# Mutating a minibinder against a DUF5677 domain-containing protein

The target is a DUF5677 domain-containing protein from Limosilactobacillus.

Target sequence: MSLEVTINDNEKLIDKLFENNSVFSKQELTPSDVAIISLYYSAISNAKAIRILVNNGLTNVTDTLLRTFLEQSVYLTYIFQDNTEARAELLFFYEKMNSHLNFKNKLATGLK

Starting minibinder: MKKKSKKEILTSNLRLMEAVIEEVKEDAEEKANGDKDAEVYPEILEALIESVKLKEEEADADD

Structure prediction before any mutation:
């Protein structure tokens, strides 16, 4: 099964979620929904970047993207195993805290 | 979001993960005459799980 076909299948699913499900537009998104949608969208984007790099002979520079993509995929699996809302909310709040701490650290050590 | 949609996301992402790993593995094997018995997938997965554990420990310490 080719990566290109699989990426297209995943893009079709996320398009259906936005276009064919007008019920979402009438409901407020929960932190769980935001975390799941953001994570899935980012995983697809990273898979696309990996495919582009591999297709251009740059597979040796995909390590960081591959690591990020696999981490995202493992987190999606973790969220859906049990306690989905609590796990998704934990990820959402954890990302907020890390971004705040990273910004403070950059200011303290100078712009590197 | 519907429970059905969440299950569809999980299933589709697992297939995407398999396709990404296979693509990178096949390309690496072509270039390196690679070690097919190497545990690349488990090592990468273990490294990512460990990174996640470290991030969770940082959040707990801040509490």
């Amino acid at each position: 099964m080719s990566l290109e076909v699989t990426i297209n299948d995943n893009e079709k699913l996320i398009d259906k979620l936005f276009e064919n499900n007008s019920v979402f537009s009438k409901q407020e998104l929960t932190p769980s929904d935001v975390a799941i949608i953001s994570l899935y969208y980012s995983a697809i984007s990273n898979a696309k970047a990996i495919r582009i790099l591999v297709n251009n002979g740059l597979t040796n520079v995909t390590d960081t993207l591959l690591r990020t993509f696999l981490e995202q995929s493992v987190y999606l699996t973790y969220i859906f195993q049990d306690n989905t809302e609590a796990r998704a909310e934990l990820l959402f709040f954890y990302e907020k805290m890390n971004s705040h701490l990273n910004f403070k650290n950059k200011l303290a050590t100078g712009l590197k | 979001m519907k429970k059905k949609s969440k299950k569809e996301i999980l299933t589709s992402n697992l297939r995407l993960m398999e396709a990404v790993i296979e693509e990178v593995k096949e390309d690496a094997e072509e270039k390196a005459n690679g070690d097919k018995d190497a545990e690349v997938y488990p090592e990468i997965l273990e490294a990512l799980i460990e990174s996640v554990k470290l991030k969770e420990e940082e959040a707990d310490a801040d509490d």

All structures and binding outcomes described here come from computation, not from measurement.

## The connecting loop and the helices around target S73 and T77

The first variant changes A to V at position 38, in the loop between the binder's helices, where the alanine makes no lasting contact with the target. The mutation is predicted to be damaging, and the complex can no longer be modelled with confidence. Contacts do not explain this, though a branched side chain may suit the loop's shape poorly. The starting design remains the current lead.

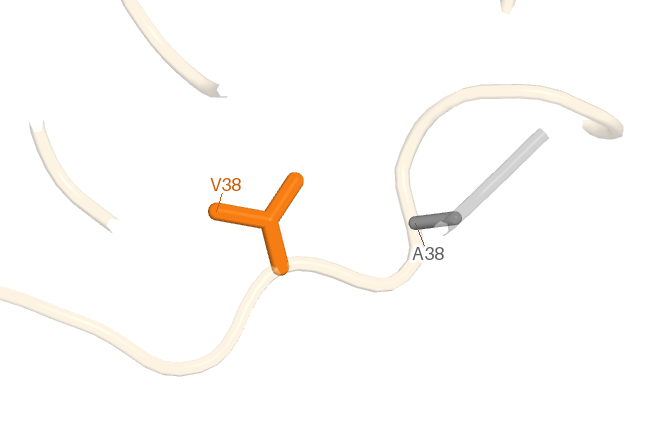
A to V at binder position 38, overlaid on the earlier pose, with the old side chain gray and the new one orange; target residues, blue in the close-ups, are too distant to appear here. Only one of the repeated predictions is pictured each time, with dashes for its possible hydrogen bonds; only those that persist from model to model count as bonds in the text.

The next variant makes two mutations in binder helix 1: N to E at position 13 and L to V at position 14. N13 lies against target Y40, S73 and L76 and hydrogen-bonds to S73, while L14 only grazes target T77. The pair is predicted to be tolerated, with no clear gain, so the lead is unchanged. E13 keeps the asparagine's contacts, presumably because it too can accept a hydrogen bond, and V14 sits clear of the target.

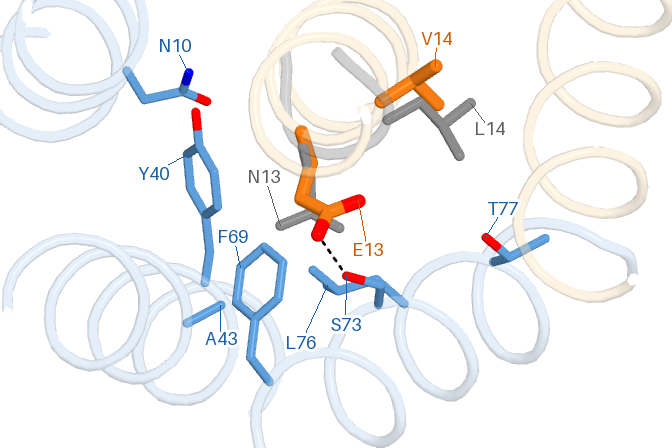
N to E at binder position 13 and L to V at 14, with target Y40, S73, L76 and T77.

In helix 2, a variant combines L to A at position 45 with K to R at position 55, neither of which engages the target. Predicted binding is about the same, and the lead stays. R55 reaches target T77 and hydrogen-bonds to Q81, while binder Y41 gains target L66 and binder N13 loses target Y40. An added hydrogen bond does not guarantee a better design.

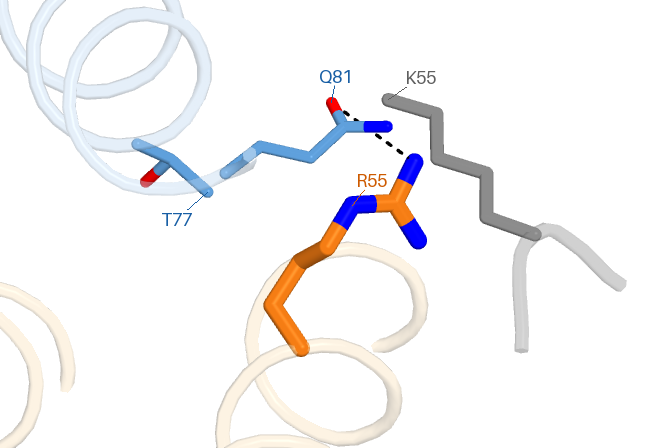
K to R at binder position 55, with target T77 and Q81 and the old binder overlaid on the new pose.

## Helix 1 along target L3, I50 and F69

Binder V20 nestles among target L3, A47, I50 and F69, and binder I21 rests on target L70. A variant changes V to H at position 20 and I to H at position 21, along with E to N at position 56 and E to L at position 58, both away from the target. The set is expected to hurt and is dropped. No reliable complex emerges. Polar rings in a hydrophobic patch are a plausible cause, although no mutation is isolated.

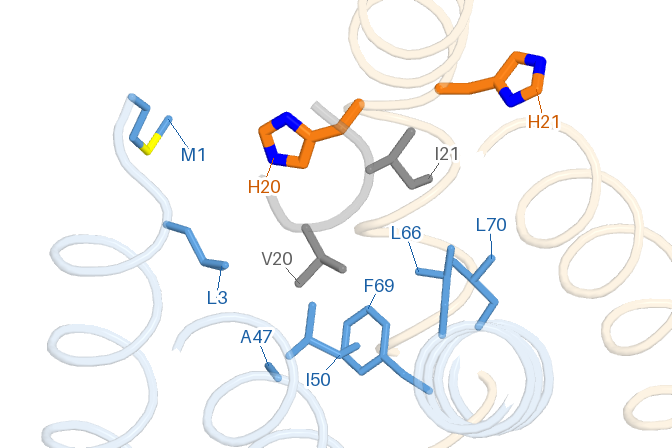
V to H at binder position 20 and I to H at 21, overlaid on the earlier pose beside target L3, A47, I50, F69 and L70.

Another variant pairs V to I at position 20, in that same patch, with L to N at position 48, where the helix 2 leucine touches target L70. This is also predicted to be damaging, leaving the binding mode uncertain and the lead in place. Isoleucine may crowd the valine's site, or asparagine may remove useful hydrophobic surface.

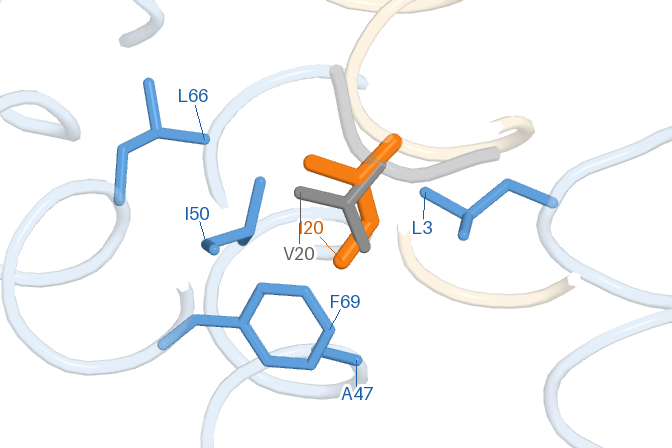
V to I at binder position 20, with target L3, A47, I50, L66 and F69.

Next comes A to F at position 19 alone, replacing a methyl group that meets target L3 and T6. The mutation is expected to hurt and is not kept. The model finds no convincing placement for the binder, which suggests that helix 1 passes too close to the target here to fit an aromatic ring.

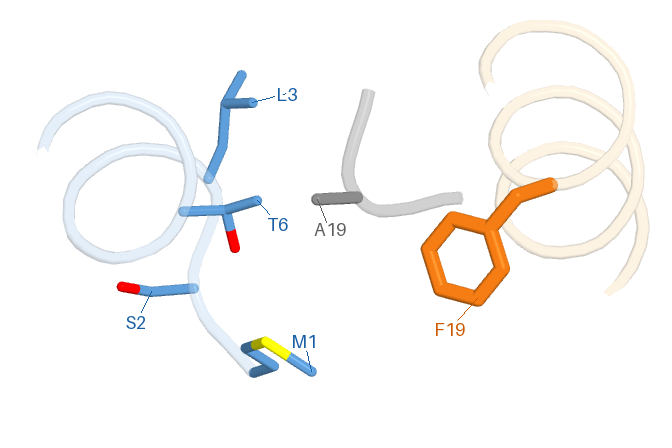
A to F at binder position 19, overlaid on the earlier pose near target M1, S2, L3 and T6.

The following variant has I to A at position 21 and V to E at position 24. I21 contacts target L70, and V24 brushes target I50, V54, T59 and L66. The prediction is that the pair is damaging, so the lead holds. The bound arrangement becomes unreliable, perhaps because one mutation removes hydrophobic bulk while the other puts a charge beside mostly nonpolar residues.

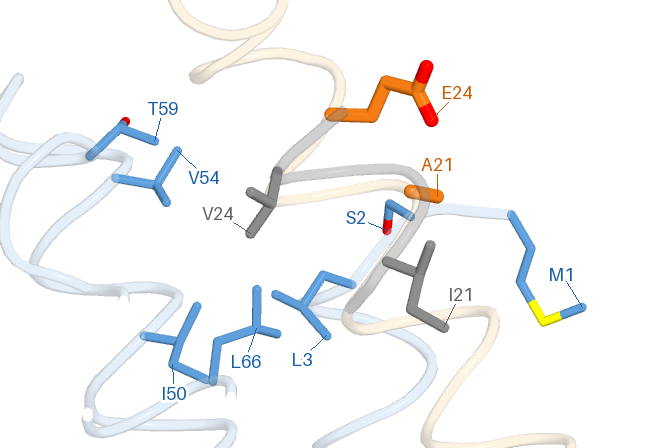
I to A at binder position 21 and V to E at 24, overlaid on the earlier pose near target L3, I50, V54, T59 and L66.

## The target's F69 to F80 face and the binder's N-terminal end

A variant now combines N to H at position 13, K to E at position 31, E to K at position 39 and K to V at position 55. N13 is the hydrogen-bond partner of target S73, K31 skims target G57 and T59, and E39 and K55 have no regular partners on the target. Together they are predicted to be strongly advantageous, and this variant becomes the current lead.

H13 keeps the bond to target S73 and the contact with L76, and trades Y40 for F69. V55 lightly touches target S73 and T77, while E31 and K39 stay off the interface. Elsewhere, binder K6 gains a hydrogen bond to the backbone of target F80, and binder I44 settles against target L66 and R67. Some contacts go, including that of binder I21 with target L70. Histidine may suit its site by offering both a polar group and a flat ring, but the gain belongs to the four mutations together.

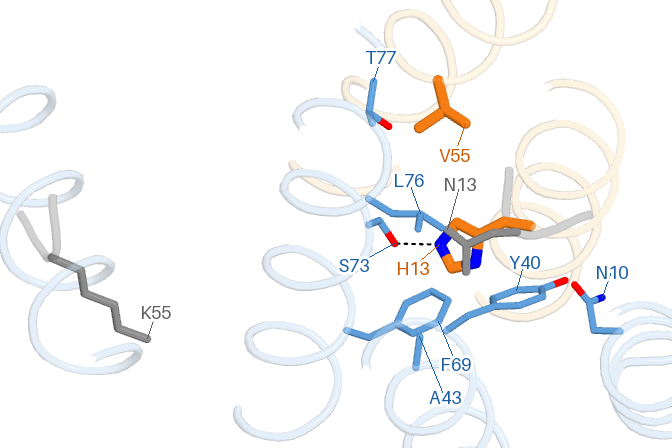
N to H at binder position 13 and K to V at 55, with target Y40, F69, S73, L76 and T77.

On this lead, a variant introduces M to E at position 1, E to P at position 8, L to Y at position 10 and L to F at position 16. Binder M1 touches target D33, I36 and F80; E8 touches target L13; and L10 touches target L76 and F80. L16 is enclosed by target T6, I7, N10, I44, A47 and F69. The combination is expected to hurt badly and is discarded. With no trustworthy complex to inspect, likely causes include proline disturbing helix 1 and phenylalanine overfilling the leucine's pocket.

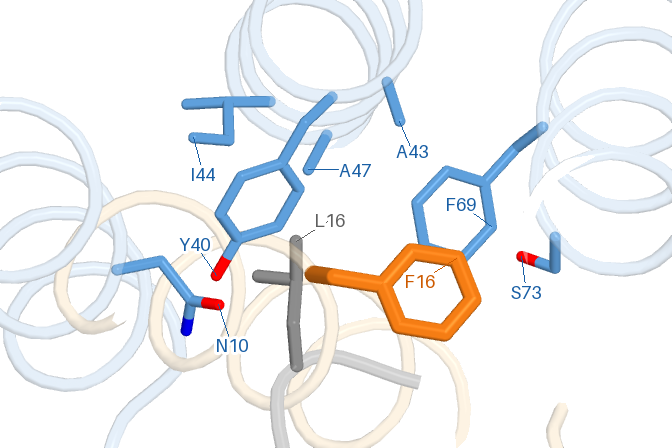
L to F at binder position 16, overlaid on the earlier pose among target N10, Y40, I44, A47 and F69.

## Helix 2 across target L66 to Q81, with its helix 1 neighbours

The next mutations are K to R at position 2, M to Y at position 17, I to Y at position 44 and E to Q at position 58. K2 is free of the target, and M17 meets target F69 and S73. Binder I44 spans target D63, L66, R67 and L70, and E58 now lies along target T77, F80 and Q81. This variant is predicted to be damaging and does not replace the lead. Y17 adds target L70, but Y44 merely grazes V74 and Q58 only brushes Q81. Binder K6 also loses its hydrogen bond. Helix 2 appears to lose its grip at both ends.

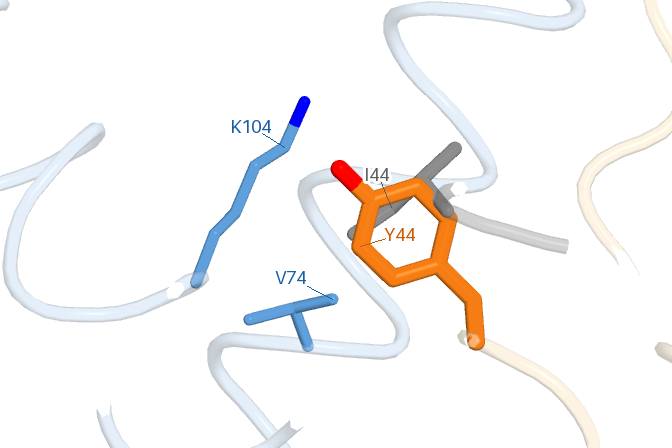
I to Y at binder position 44, with target V74 and K104 and the old binder overlaid on the new pose.

Another variant carries K to M at position 6, E to S at position 31, I to Q at position 44 and L to K at position 54. K6 bonds to the target F80 backbone, I44 covers the patch around target L66, L54 just reaches target T77, and E31 makes no contact. The predicted damage is large, and the lead is retained. M6 touches target F80 and T84 but lacks lysine's hydrogen-bonding group. Q44 and K54 sit off the target, and binder E58 loses target T77 and F80. Like tyrosine, glutamine seems unable to reproduce the fit of the aliphatic I44.

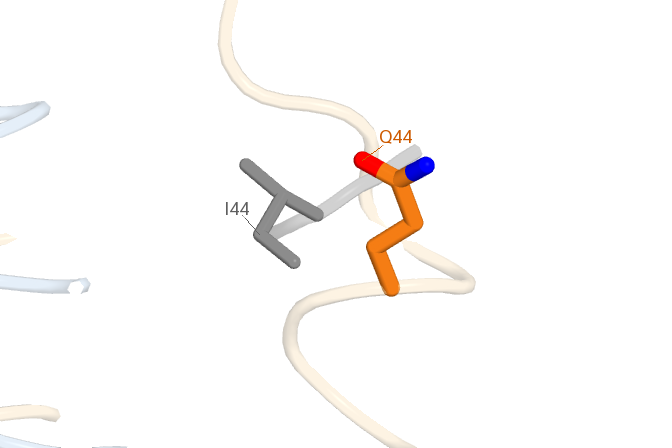
I to Q at binder position 44, with the old binder overlaid on the new pose and no target residue close enough to draw.

Next are K to Q at position 6, M to I at position 17, L to V at position 48 and V to A at position 52. K6 engages target F80, M17 meets target F69 and S73, L48 rests on target F69 and L70, and V52 has no partner. These are expected to hurt, and none is carried forward. I17 preserves the methionine's contacts, but Q6 loses the backbone hydrogen bond and V48 no longer reaches the target. Binder I44 and E58 shed contacts too, suggesting that shorter side chains loosen helix 2.

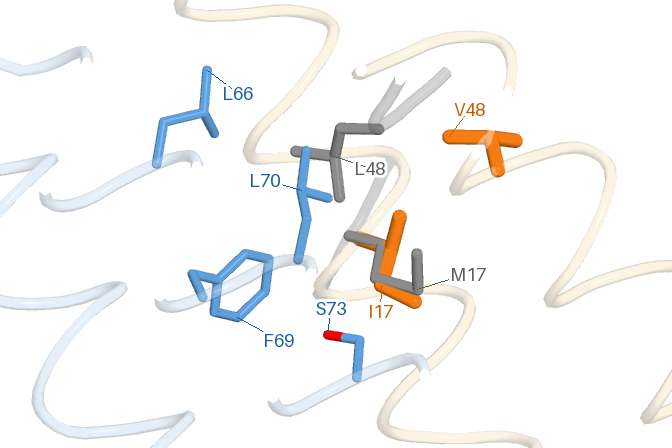
M to I at binder position 17 and L to V at 48, with target L66, F69, L70 and S73.

## The hydrophobic face of helix 1

A variant makes L to M at position 16, A to M at position 19, A to P at position 47 and E to D at position 58. L16 fills its pocket, A19 faces target L3 and T6, binder A47 skims target L70, and E58 meets target T77, F80 and Q81. The set is predicted to be severely damaging and is set aside. The complex is too uncertain to read. Proline could break helix 2, and methionine may be too large at 19, as phenylalanine appeared to be.

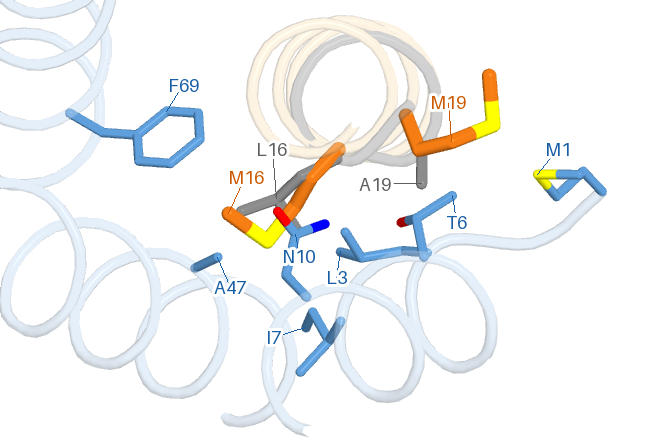
L to M at binder position 16 and A to M at 19, with target L3, T6, I7, N10, A47 and F69.

The following mutations are I to Y at position 9, A to F at position 19, V to K at position 20 and E to F at position 23. I9 sits among target L17, Y40, L76 and F80, while A19, V20 and E23 all touch target L3. They are expected to hurt greatly, so the lead stands. Again there is no dependable binding mode. F19 was already unfavorable alone, and further bulk and a charge in the hydrophobic face probably compound the problem.

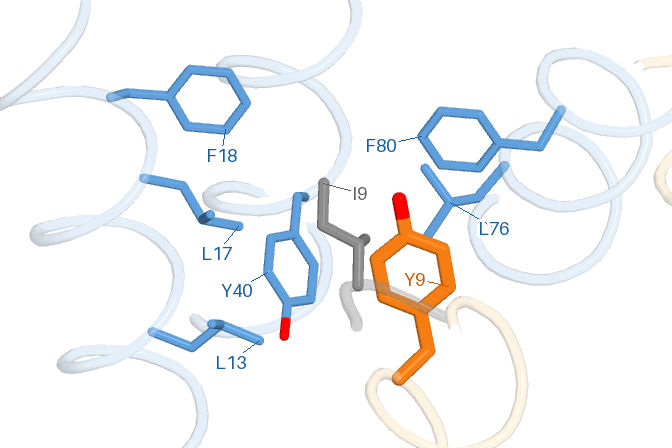
I to Y at binder position 9, overlaid on the earlier pose among target L13, L17, Y40, L76 and F80.

## The margins of the interface

A single mutation, L to K at position 14, replaces a leucine that has no lasting target contact in the current lead. It is predicted to be advantageous, and the variant becomes the new lead. K14 does not engage the target either, so contacts do not explain the gain. A charged, helix-friendly residue may simply suit this spot better than a hydrophobic one.

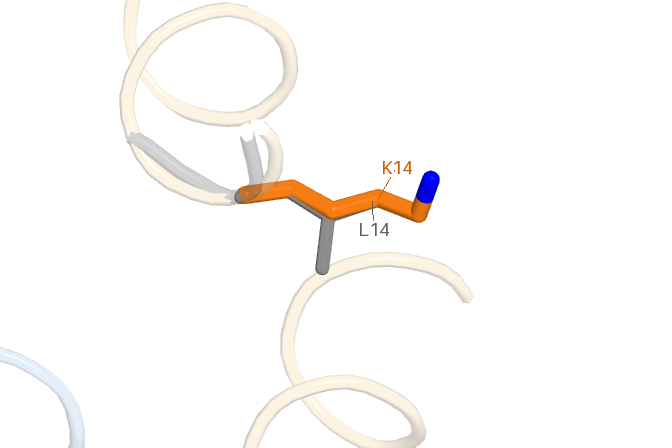
L to K at binder position 14, with no target residue near enough to be shown.

Next, a variant joins S to L at position 12, V to F at position 24, K to N at position 39 and L to W at position 48. The S12 backbone hydrogen-bonds to target N10, V24 touches target L66, L48 touches target F69 and L70, and K39 touches nothing on the target. Heavy damage is predicted, and the lead is kept. Yet L12 adds target L13, F24 spreads over target I50, V54, T59, T62 and L66, and W48 keeps the leucine's partners. Meanwhile, binder K6 loses its hydrogen bond, L10 loses target L76 and V20 loses target I50. The larger side chains may push helix 1 out of its seat.

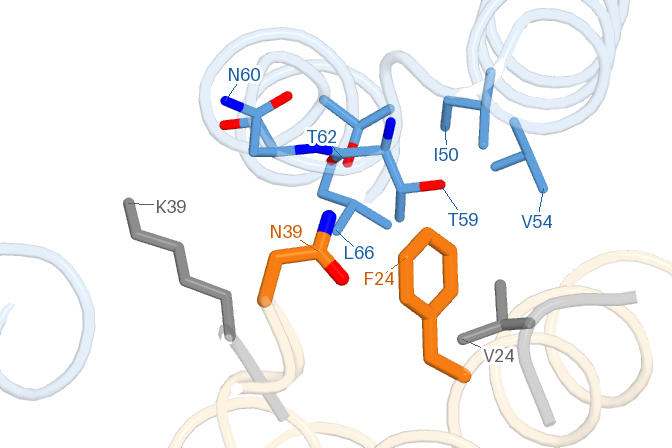
V to F at binder position 24 and K to N at 39, with target I50, V54, T59, N60, T62 and L66.

Another variant pairs N to S at position 33, a loop residue clear of the target, with S to Q at position 51, where the helix 2 serine only grazes target L70 and V74. The pair is expected to help and becomes the current lead. Q51 lies against target L70 and V74 and hydrogen-bonds to T77, while S33 makes no contact. Glutamine's longer reach is the likely reason, though it is not tested alone.

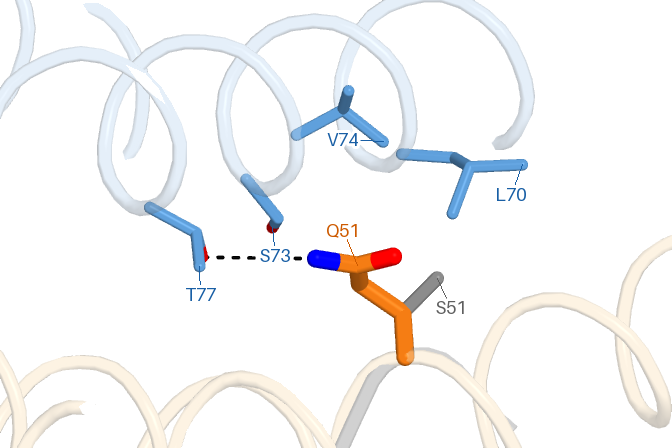
S to Q at binder position 51, with target L70, S73, V74 and T77.

## What the target favors

This last lead is the best design overall, with a confidently modelled interface and predicted binding far better than that of the start. It carries H13, K14, E31, S33, K39, Q51 and V55.

Final minibinder: MKKKSKKEILTSHKRLMEAVIEEVKEDAEEEASGDKDAKVYPEILEALIEQVKLVEEEADADD

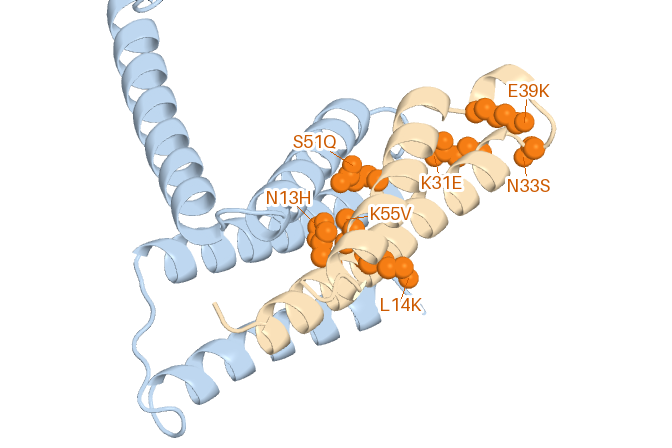
The final complex, with the target pale blue, the binder pale orange and the side chains that differ from the start as orange spheres.

The predictions favor a closely fitted aliphatic face on binder helix 1: I9 and L10 against target L76 and F80, L16 in the pocket lined by target I7, I44, A47 and F69, a small A19 against target L3 and T6, and V20 beside target I50. On helix 2, they favor medium-sized aliphatic residues at 44 and 48 to cover target L66, F69 and L70.

Polar side chains with the right reach complete the modelled interface. Binder K6 bonds to the target F80 backbone, H13 to target S73, D27 to target T59 and Q51 to target T77, while E58 lies along target T77, F80 and Q81. Just off the interface, lysine is preferred to leucine at binder position 14.

The predictions argue against an aromatic ring at binder position 19 and valine at loop position 38. Less certainly, since these mutations come in groups, they disfavor prolines in the helices, polar or bulky replacements in the hydrophobic face, and extra bulk that adds contacts at the expense of established ones.